Biochemist: The target is a putative acetyltransferase from Actinomycetes, possibly just one domain: MGLVSYDERYWGGGFGTEALRMWTTYLFSRTDALRLDFATYSGNPGMITPGRRLGFVEEGRFRRARRWSGGVHDAVVYGALREEWDQMNH

The starting binder is a nanobody, numbered sequentially along its chain: QVQLQESGGGLVQAGGSLRLSCAASGGDPIIAQRGWFRQAPGKEREFVAASQDIDGKTYYADSVRGRFTISRDNAKNTVYLEMNSLKPEDTAVYYCAASPFFSRLFYRQEFYMFWGQGTQVTVSS

Modelled complex:
């Protein structure tokens, strides 16, 4: 079983809204997970914006936990519940 | 995009030790979880160990618990697998894997988006 699901033609570069949507839907379809969570830092709109657009909810925040790219940022966790994901017609 | 590079594989006698390294580069997405998997000839790829970025928790397959240790150097964005008391059945290609998600699914290869090219570990008797 190969892990060729990461084909560069489909991801384009950054981790965008469509990539997050497709991967989240895939994992829910392939597993019995009740939730999926990602972690990032507070100064990273490239992950936070897609997460919020898709209905991920901030589940936690550790203030000033990360030094990152010229600043100190919070570590943040965003989560999606399977039941909510199914209802959002993704 | 995240790229992973493994190193440290080789040939070792049974009972010996080896340390594998997995250096991560690239900016997005931020890695939340790194894992090690291995694949022996003719067998399915299997989970070995994982480390979560947020809380530093580590997880091990039963077959390696007590013998292998996963650790990290955040300054180098590198994860290590220290392998002690090696046995011939540890012979495999070892893969580093990473995910922007963290979850109780750390043992599932489907959960990891980024993969290294693998490094061979051979344990002779």
């Amino acid at each position: 079983m190969g892990l060729v699901s990461y084909d560069e033609r489909y991801w384009g570069g950054g981790f965008g809204t469509e990539a997050l949507r497709m991967w989240t839907t895939y994992l829910f379809s392939r597993t019995d997970a009740l939730r999926l969570d990602f972690a990032t830092y507070s100064g990273n709109p490239g992950m936070i914006t897609p997460g919020r657009r898709l209905g991920f909810v901030e589940e936690g925040r550790f203030r000033r936990a990360r030094r990152w790219s010229g600043g100190v940022h919070d570590a943040v966790v965003y989560g999606a519940l399977r039941e909510e994901w199914d209802q959002m017609n993704h | 995009q995240v790229q992973l590079q493994e190193s440290g594989g080789g040939l070792v006698q049974a009972g010996g030790s080896l340390r594998l390294s997995c250096a991560a580069s690239g900016g997005d997405p931020i890695i939340a979880q790194r894992g090690w998997f291995r694949q022996a000839p003719g067998k399915e790829r299997e989970f070995v160990a994982a480390s979560q970025d947020i809380d530093g928790k580590t997880y091990y397959a039963d077959s390696v618990r007590g013998r292998f240790t996963i650790s990290r150097d955040n300054a180098k964005n590198t994860v290590y697998l220290e392998m002690n008391s090696l046995k011939p059945e540890d012979t495999a290609v070892y893969y580093c894997a990473a995910s922007p998600f963290f979850s109780r699914l750390f043992y599932r290869q489907e959960f990891y988006m980024f993969w290294g090219q693998g490094t061979q570990v051979t344990v002779s008797s």

Where does it sit?

Structural biologist: Across a largely hydrophobic surface, with target L20, W23 and L27 on a helix beside the strand running from D37 to Y41. CDR3 reaches both, while CDR1 and CDR2 lie toward target Y41, F62 and W68. Every structure and outcome here is computed; none of these binders has been made or assayed.

Biochemist: What does I30->K do in CDR1?

Structural biologist: Predicted affinity decreases sharply. The isoleucine rests against target Y41 and W68, whereas the mutant has no reliable placement. That aromatic patch probably accommodates a charge badly.

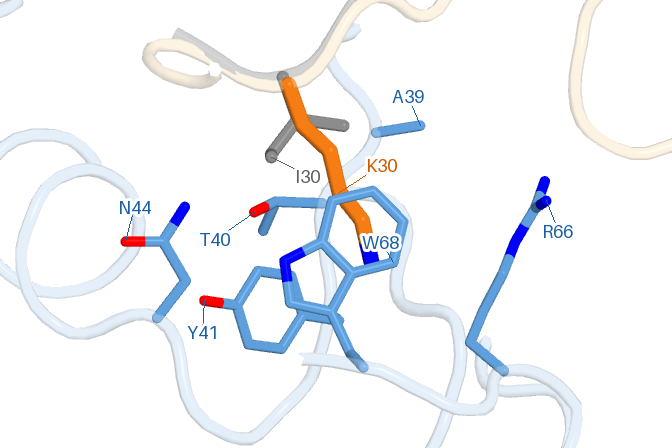
I30->K overlaid on the baseline pose near target Y41 and W68, with the old side chain gray, the new orange and target residues blue. These views use one predicted model apiece and draw its polar contacts as dashes; some don't hold up in repeat predictions, and the text doesn't count them.

Biochemist: And D53->I + Y112->P?

Structural biologist: It scores below the baseline. D53 in CDR2 only grazes target R66, and Y112 in CDR3 grazes target W23. Proline might distort the loop, but the mutant's position is too uncertain to tell.

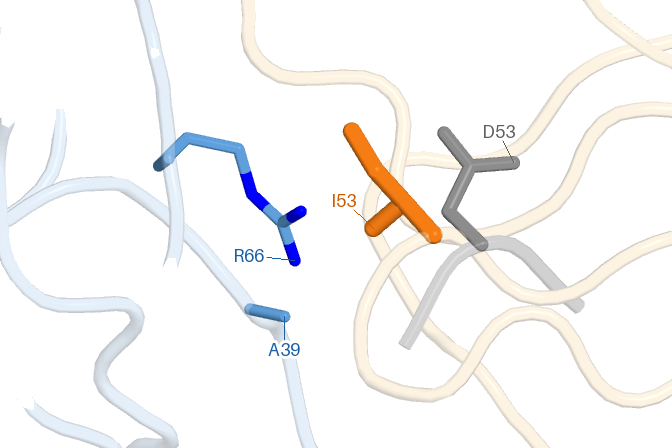
D53->I near target A39 and R66.

Biochemist: What about I30->L + F102->Y?

Structural biologist: This is a poorer predicted binder, with no dependable docking. F102 in CDR3 hydrogen-bonds backbone to backbone with target D37 and lies against F38, A39 and V77. Either an added hydroxyl there or altered branching at binder position 30 could disturb the fit.

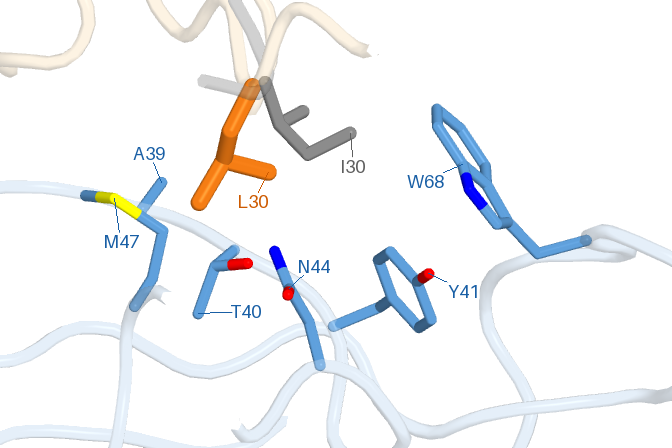
I30->L overlaid on the baseline pose near target Y41 and W68.

Biochemist: How does I54->N + F102->L fare?

Structural biologist: It is expected to be a much weaker binder, and its pose is unresolved. I54 in CDR2 covers target A39 and F62, an unlikely home for a polar amide, though the substitutions can't be separated.

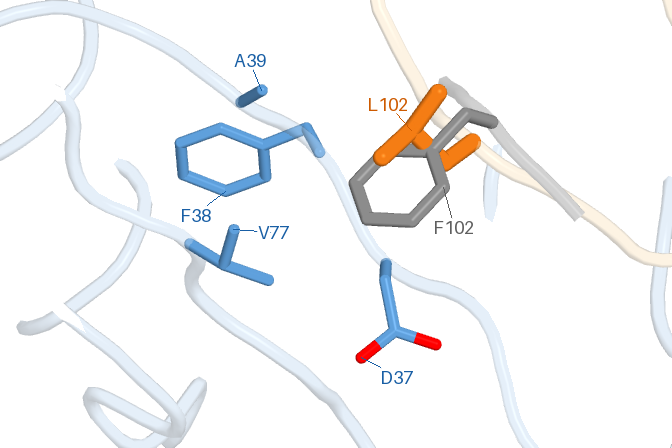
F102->L overlaid on the baseline pose near target D37, F38 and V77.

Biochemist: A32->Q, in CDR1?

Structural biologist: That is predicted to be very harmful. The alanine just brushes target A39, and the mutant finds no convincing position. I infer there is little room for glutamine.

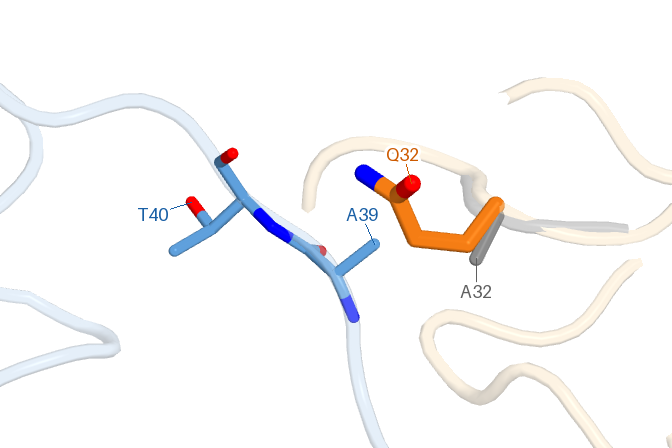
A32->Q overlaid on the baseline pose near target A39 and T40.

Biochemist: What happens with F101->I + F102->N?

Structural biologist: The mutant scores far below the baseline and can't be placed reliably. F101 in CDR3 nestles among target L20, W23, L27, F38 and F56, so removing both rings plausibly strips away much hydrophobic contact.

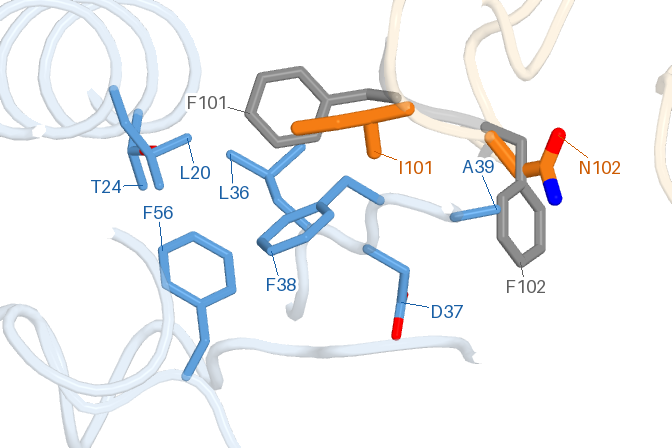
F101->I + F102->N overlaid on the baseline pose near target L20, F38 and F56.

Biochemist: And F102->I + L105->F?

Structural biologist: Predicted affinity decreases steeply, leaving no trustworthy pose. L105 in CDR3 leans on target T31, in a loop. A bulky ring there, or β-branching beside the target strand, might fit badly.

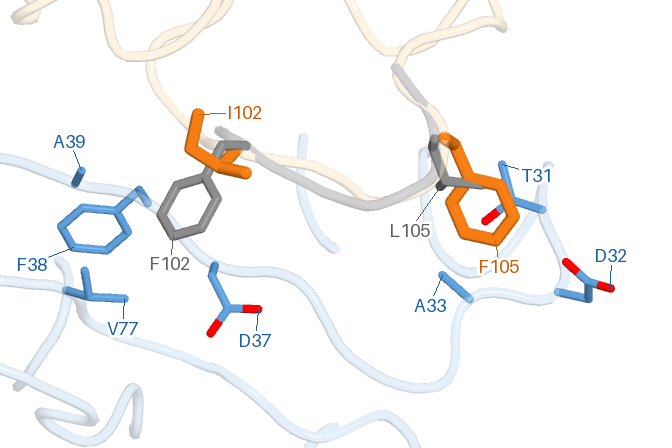
F102->I + L105->F overlaid on the baseline pose near target T31, D37 and F38.

Biochemist: What of P29->R + F111->T?

Structural biologist: It is a far poorer predicted binder, of uncertain orientation. P29 in CDR1 sits against target F15 and M47, while F111 in CDR3 skims target W23 and L27. Both substitutions bring polar groups to greasy surfaces, so either could be responsible.

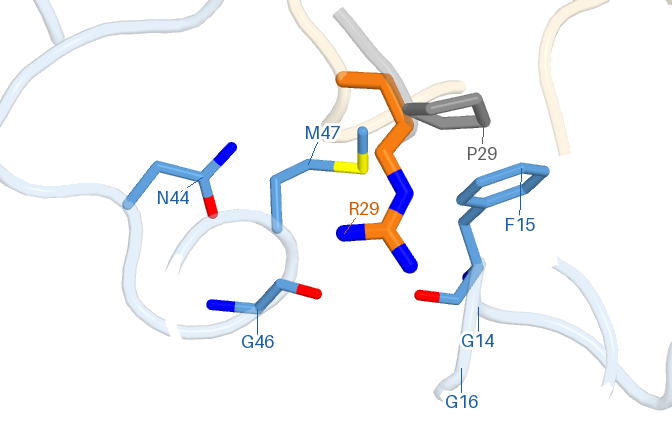
P29->R overlaid on the baseline pose near target F15 and M47.

Biochemist: P100->I, in CDR3?

Structural biologist: Predicted affinity increases, and this becomes the baseline. Proline rests on target F15; isoleucine lightly touches target L20, M47 and D37 through A39. Binder F111 gains target L36, while P29 leaves F15. These contacts hardly explain the gain; releasing proline's backbone constraint may help.

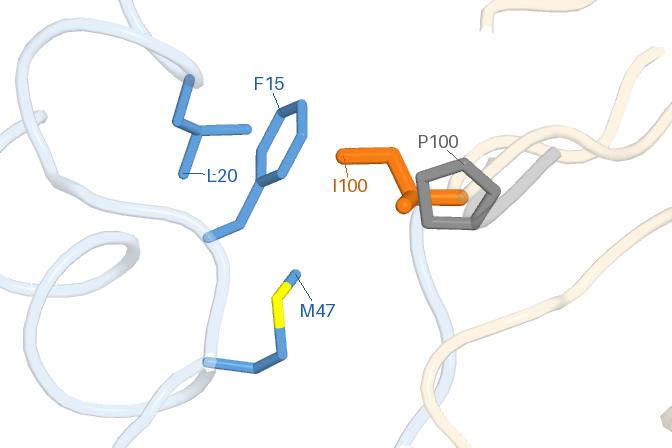
P100->I near target F15, L20 and M47.

Biochemist: Then F102->L + E110->D?

Structural biologist: This is a better predicted binder, and both substitutions carry forward. L102 gives up the ring's packing but keeps the backbone bond to target D37, and D110 retains the salt bridge to target R30. The pose shifts, adding contacts from binder G27, I31 and D53 to target G12, W11 and Y6, respectively. Neither substitution can claim the credit, but the ring at 102 appears dispensable here.

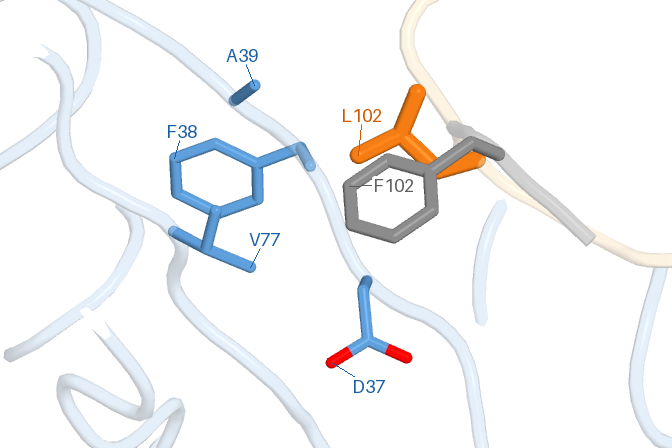
F102->L near target D37, F38 and V77.

Biochemist: What does F101->H + L102->K do?

Structural biologist: It is predicted to be severely harmful, with no credible docking. Histidine makes the side chain in the target's L20, W23 and L27 pocket more polar, and lysine brings charge to the strand. Either may be costly.

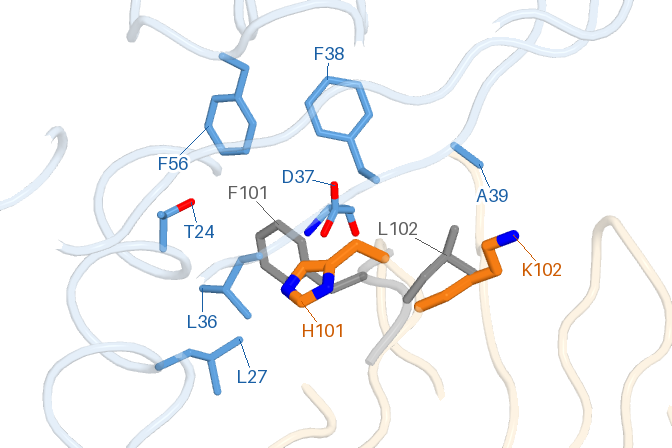
F101->H + L102->K overlaid on the baseline pose near target L27, D37 and F38.

Biochemist: And G27->P + I100->L?

Structural biologist: It scores below the baseline. Binder position 27 loses its backbone bond to target G12, and the pose moves away from target W11 and Y6. L100 keeps target F15 and adds F38, M47 and a backbone bond to A39, evidently without rescuing the pair.

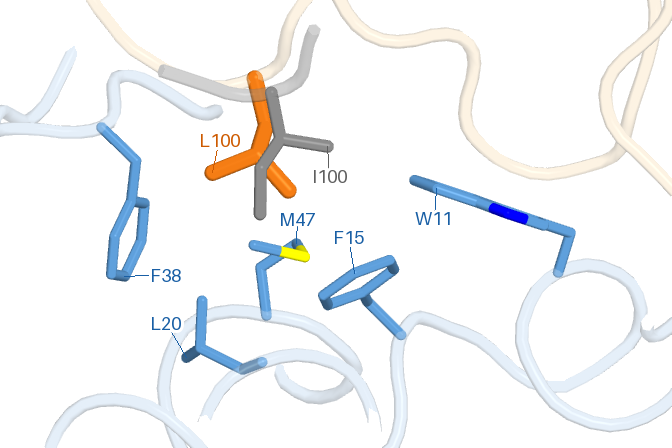
I100->L near target F15, F38 and M47.

Biochemist: R108->Q, in CDR3?

Structural biologist: We expect a weaker binder. Arginine hydrogen-bonds to the backbone of target R30, whereas glutamine merely brushes T31, and the contacts with target G12, W11 and Y6 disappear. Arginine's reach probably helps hold the loop.

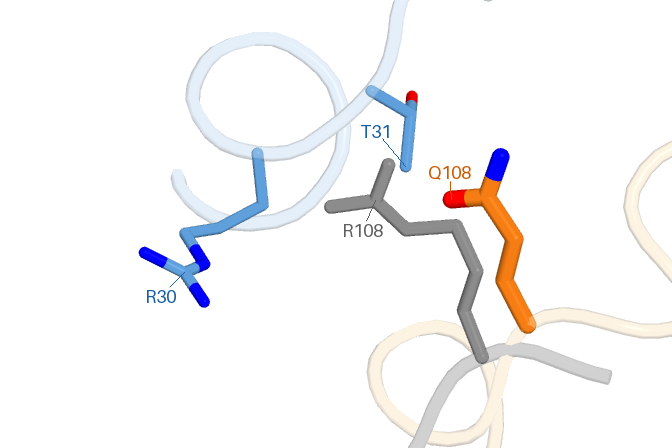
R108->Q near target R30 and T31.

Biochemist: How about D28->E + F111->P?

Structural biologist: The pair is predicted to be harmless but no improvement, so the baseline stays. D28 in CDR1 bonds to target G12, G13, F15 and N44; glutamate only skims N44. P111 loosens contact with target L27. In the shifted pose, binder L102 gains target A39 and F114 gains W11, perhaps compensating.

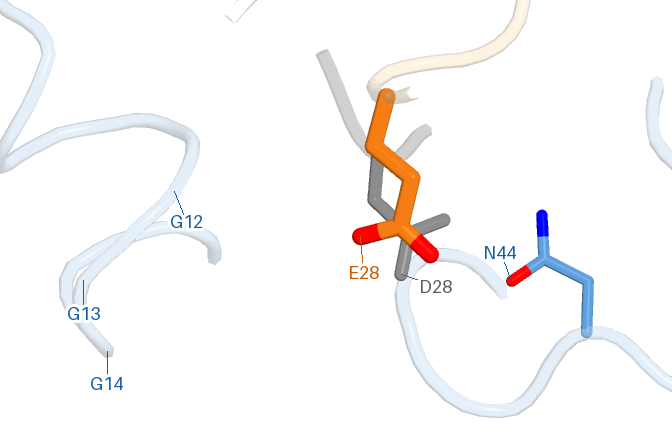
D28->E near target G12, G13 and N44.

Biochemist: And I100->V + F111->I?

Structural biologist: It scores above the baseline and replaces it. V100 trades target F15 for M47 and a backbone bond to A39, while I111 only grazes target W23 and L27. The binder shifts, losing G12, W11 and Y6 on the target, but R108 settles against target T31 and D110 hydrogen-bonds to Y26. The smaller side chains may permit better seating; their contributions aren't separable.

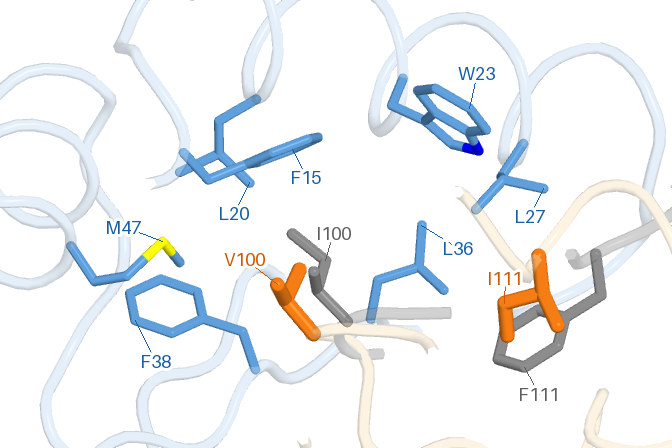
I100->V + F111->I near target W23, L27 and M47.

Biochemist: What about I54->V + F101->N?

Structural biologist: Predicted affinity decreases greatly, and no clear pose emerges. Valine shortens the reach toward target A39 and F62, and asparagine replaces the ring in the helical pocket. I suspect the latter, without proof.

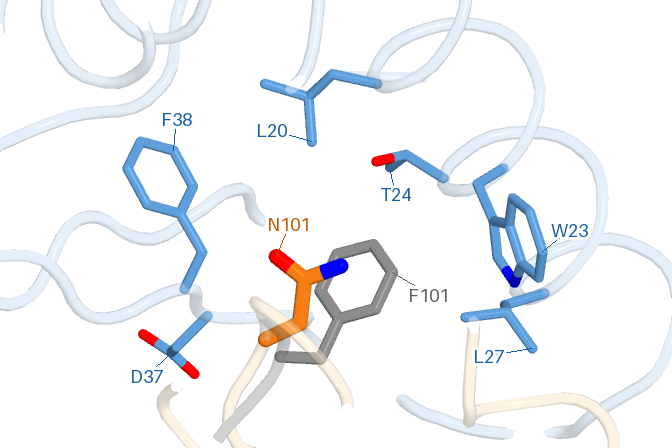
F101->N overlaid on the baseline pose near target L20, W23 and L27.

Biochemist: D53->S?

Structural biologist: Predicted affinity is essentially unchanged, and the baseline stands. Aspartate hydrogen-bonds to target Y41 and forms a salt bridge with R66; serine holds no lasting contact. Those bonds may barely repay the cost of displacing water.

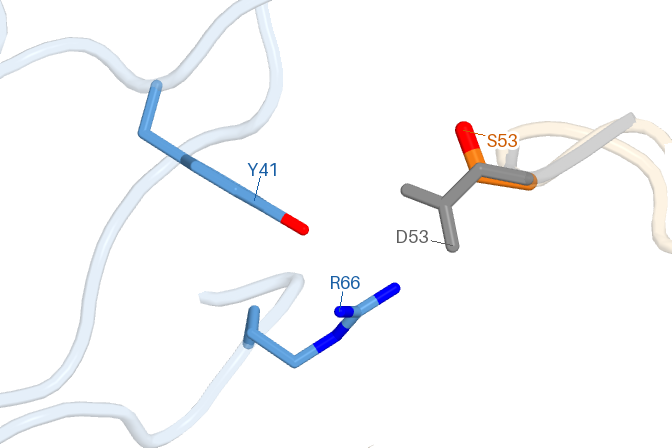
D53->S near target Y41 and R66.

Biochemist: Which design is best overall?

Structural biologist: The one carrying P100->V + F102->L + E110->D + F111->I, a far better predicted binder than the start, with a confidently modelled interface: QVQLQESGGGLVQAGGSLRLSCAASGGDPIIAQRGWFRQAPGKEREFVAASQDIDGKTYYADSVRGRFTISRDNAKNTVYLEMNSLKPEDTAVYYCAASVFLSRLFYRQDIYMFWGQGTQVTVSS

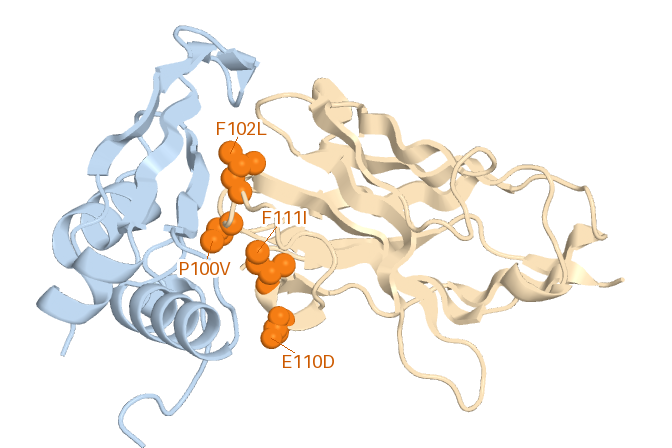
The final complex, with the target pale blue, the binder pale orange and side chains differing from the start as orange spheres.

Biochemist: So what does this target want?

Structural biologist: The predictions favor a hydrophobic CDR3 that pairs with the target strand, through backbone bonds from V100 to target A39 and L102 to target D37. They favor phenylalanine at 101 against target L20, W23 and L27, although it is only ever replaced alongside another substitution. Isoleucines at binder positions 30 and 54 cover target Y41 and F62, and position 32 seems to need a small side chain. At the rim, arginine is preferred to glutamine at 108, and D110 bonds to target Y26, while the salt bridge from D53 looks optional.

The predictions argue against lysine at 30, glutamine at 32 and, less certainly, polar side chains at 29, 54, 101 and 102. More bulk isn't automatically better: the best design has aliphatic residues at 102 and 111, where the start has rings.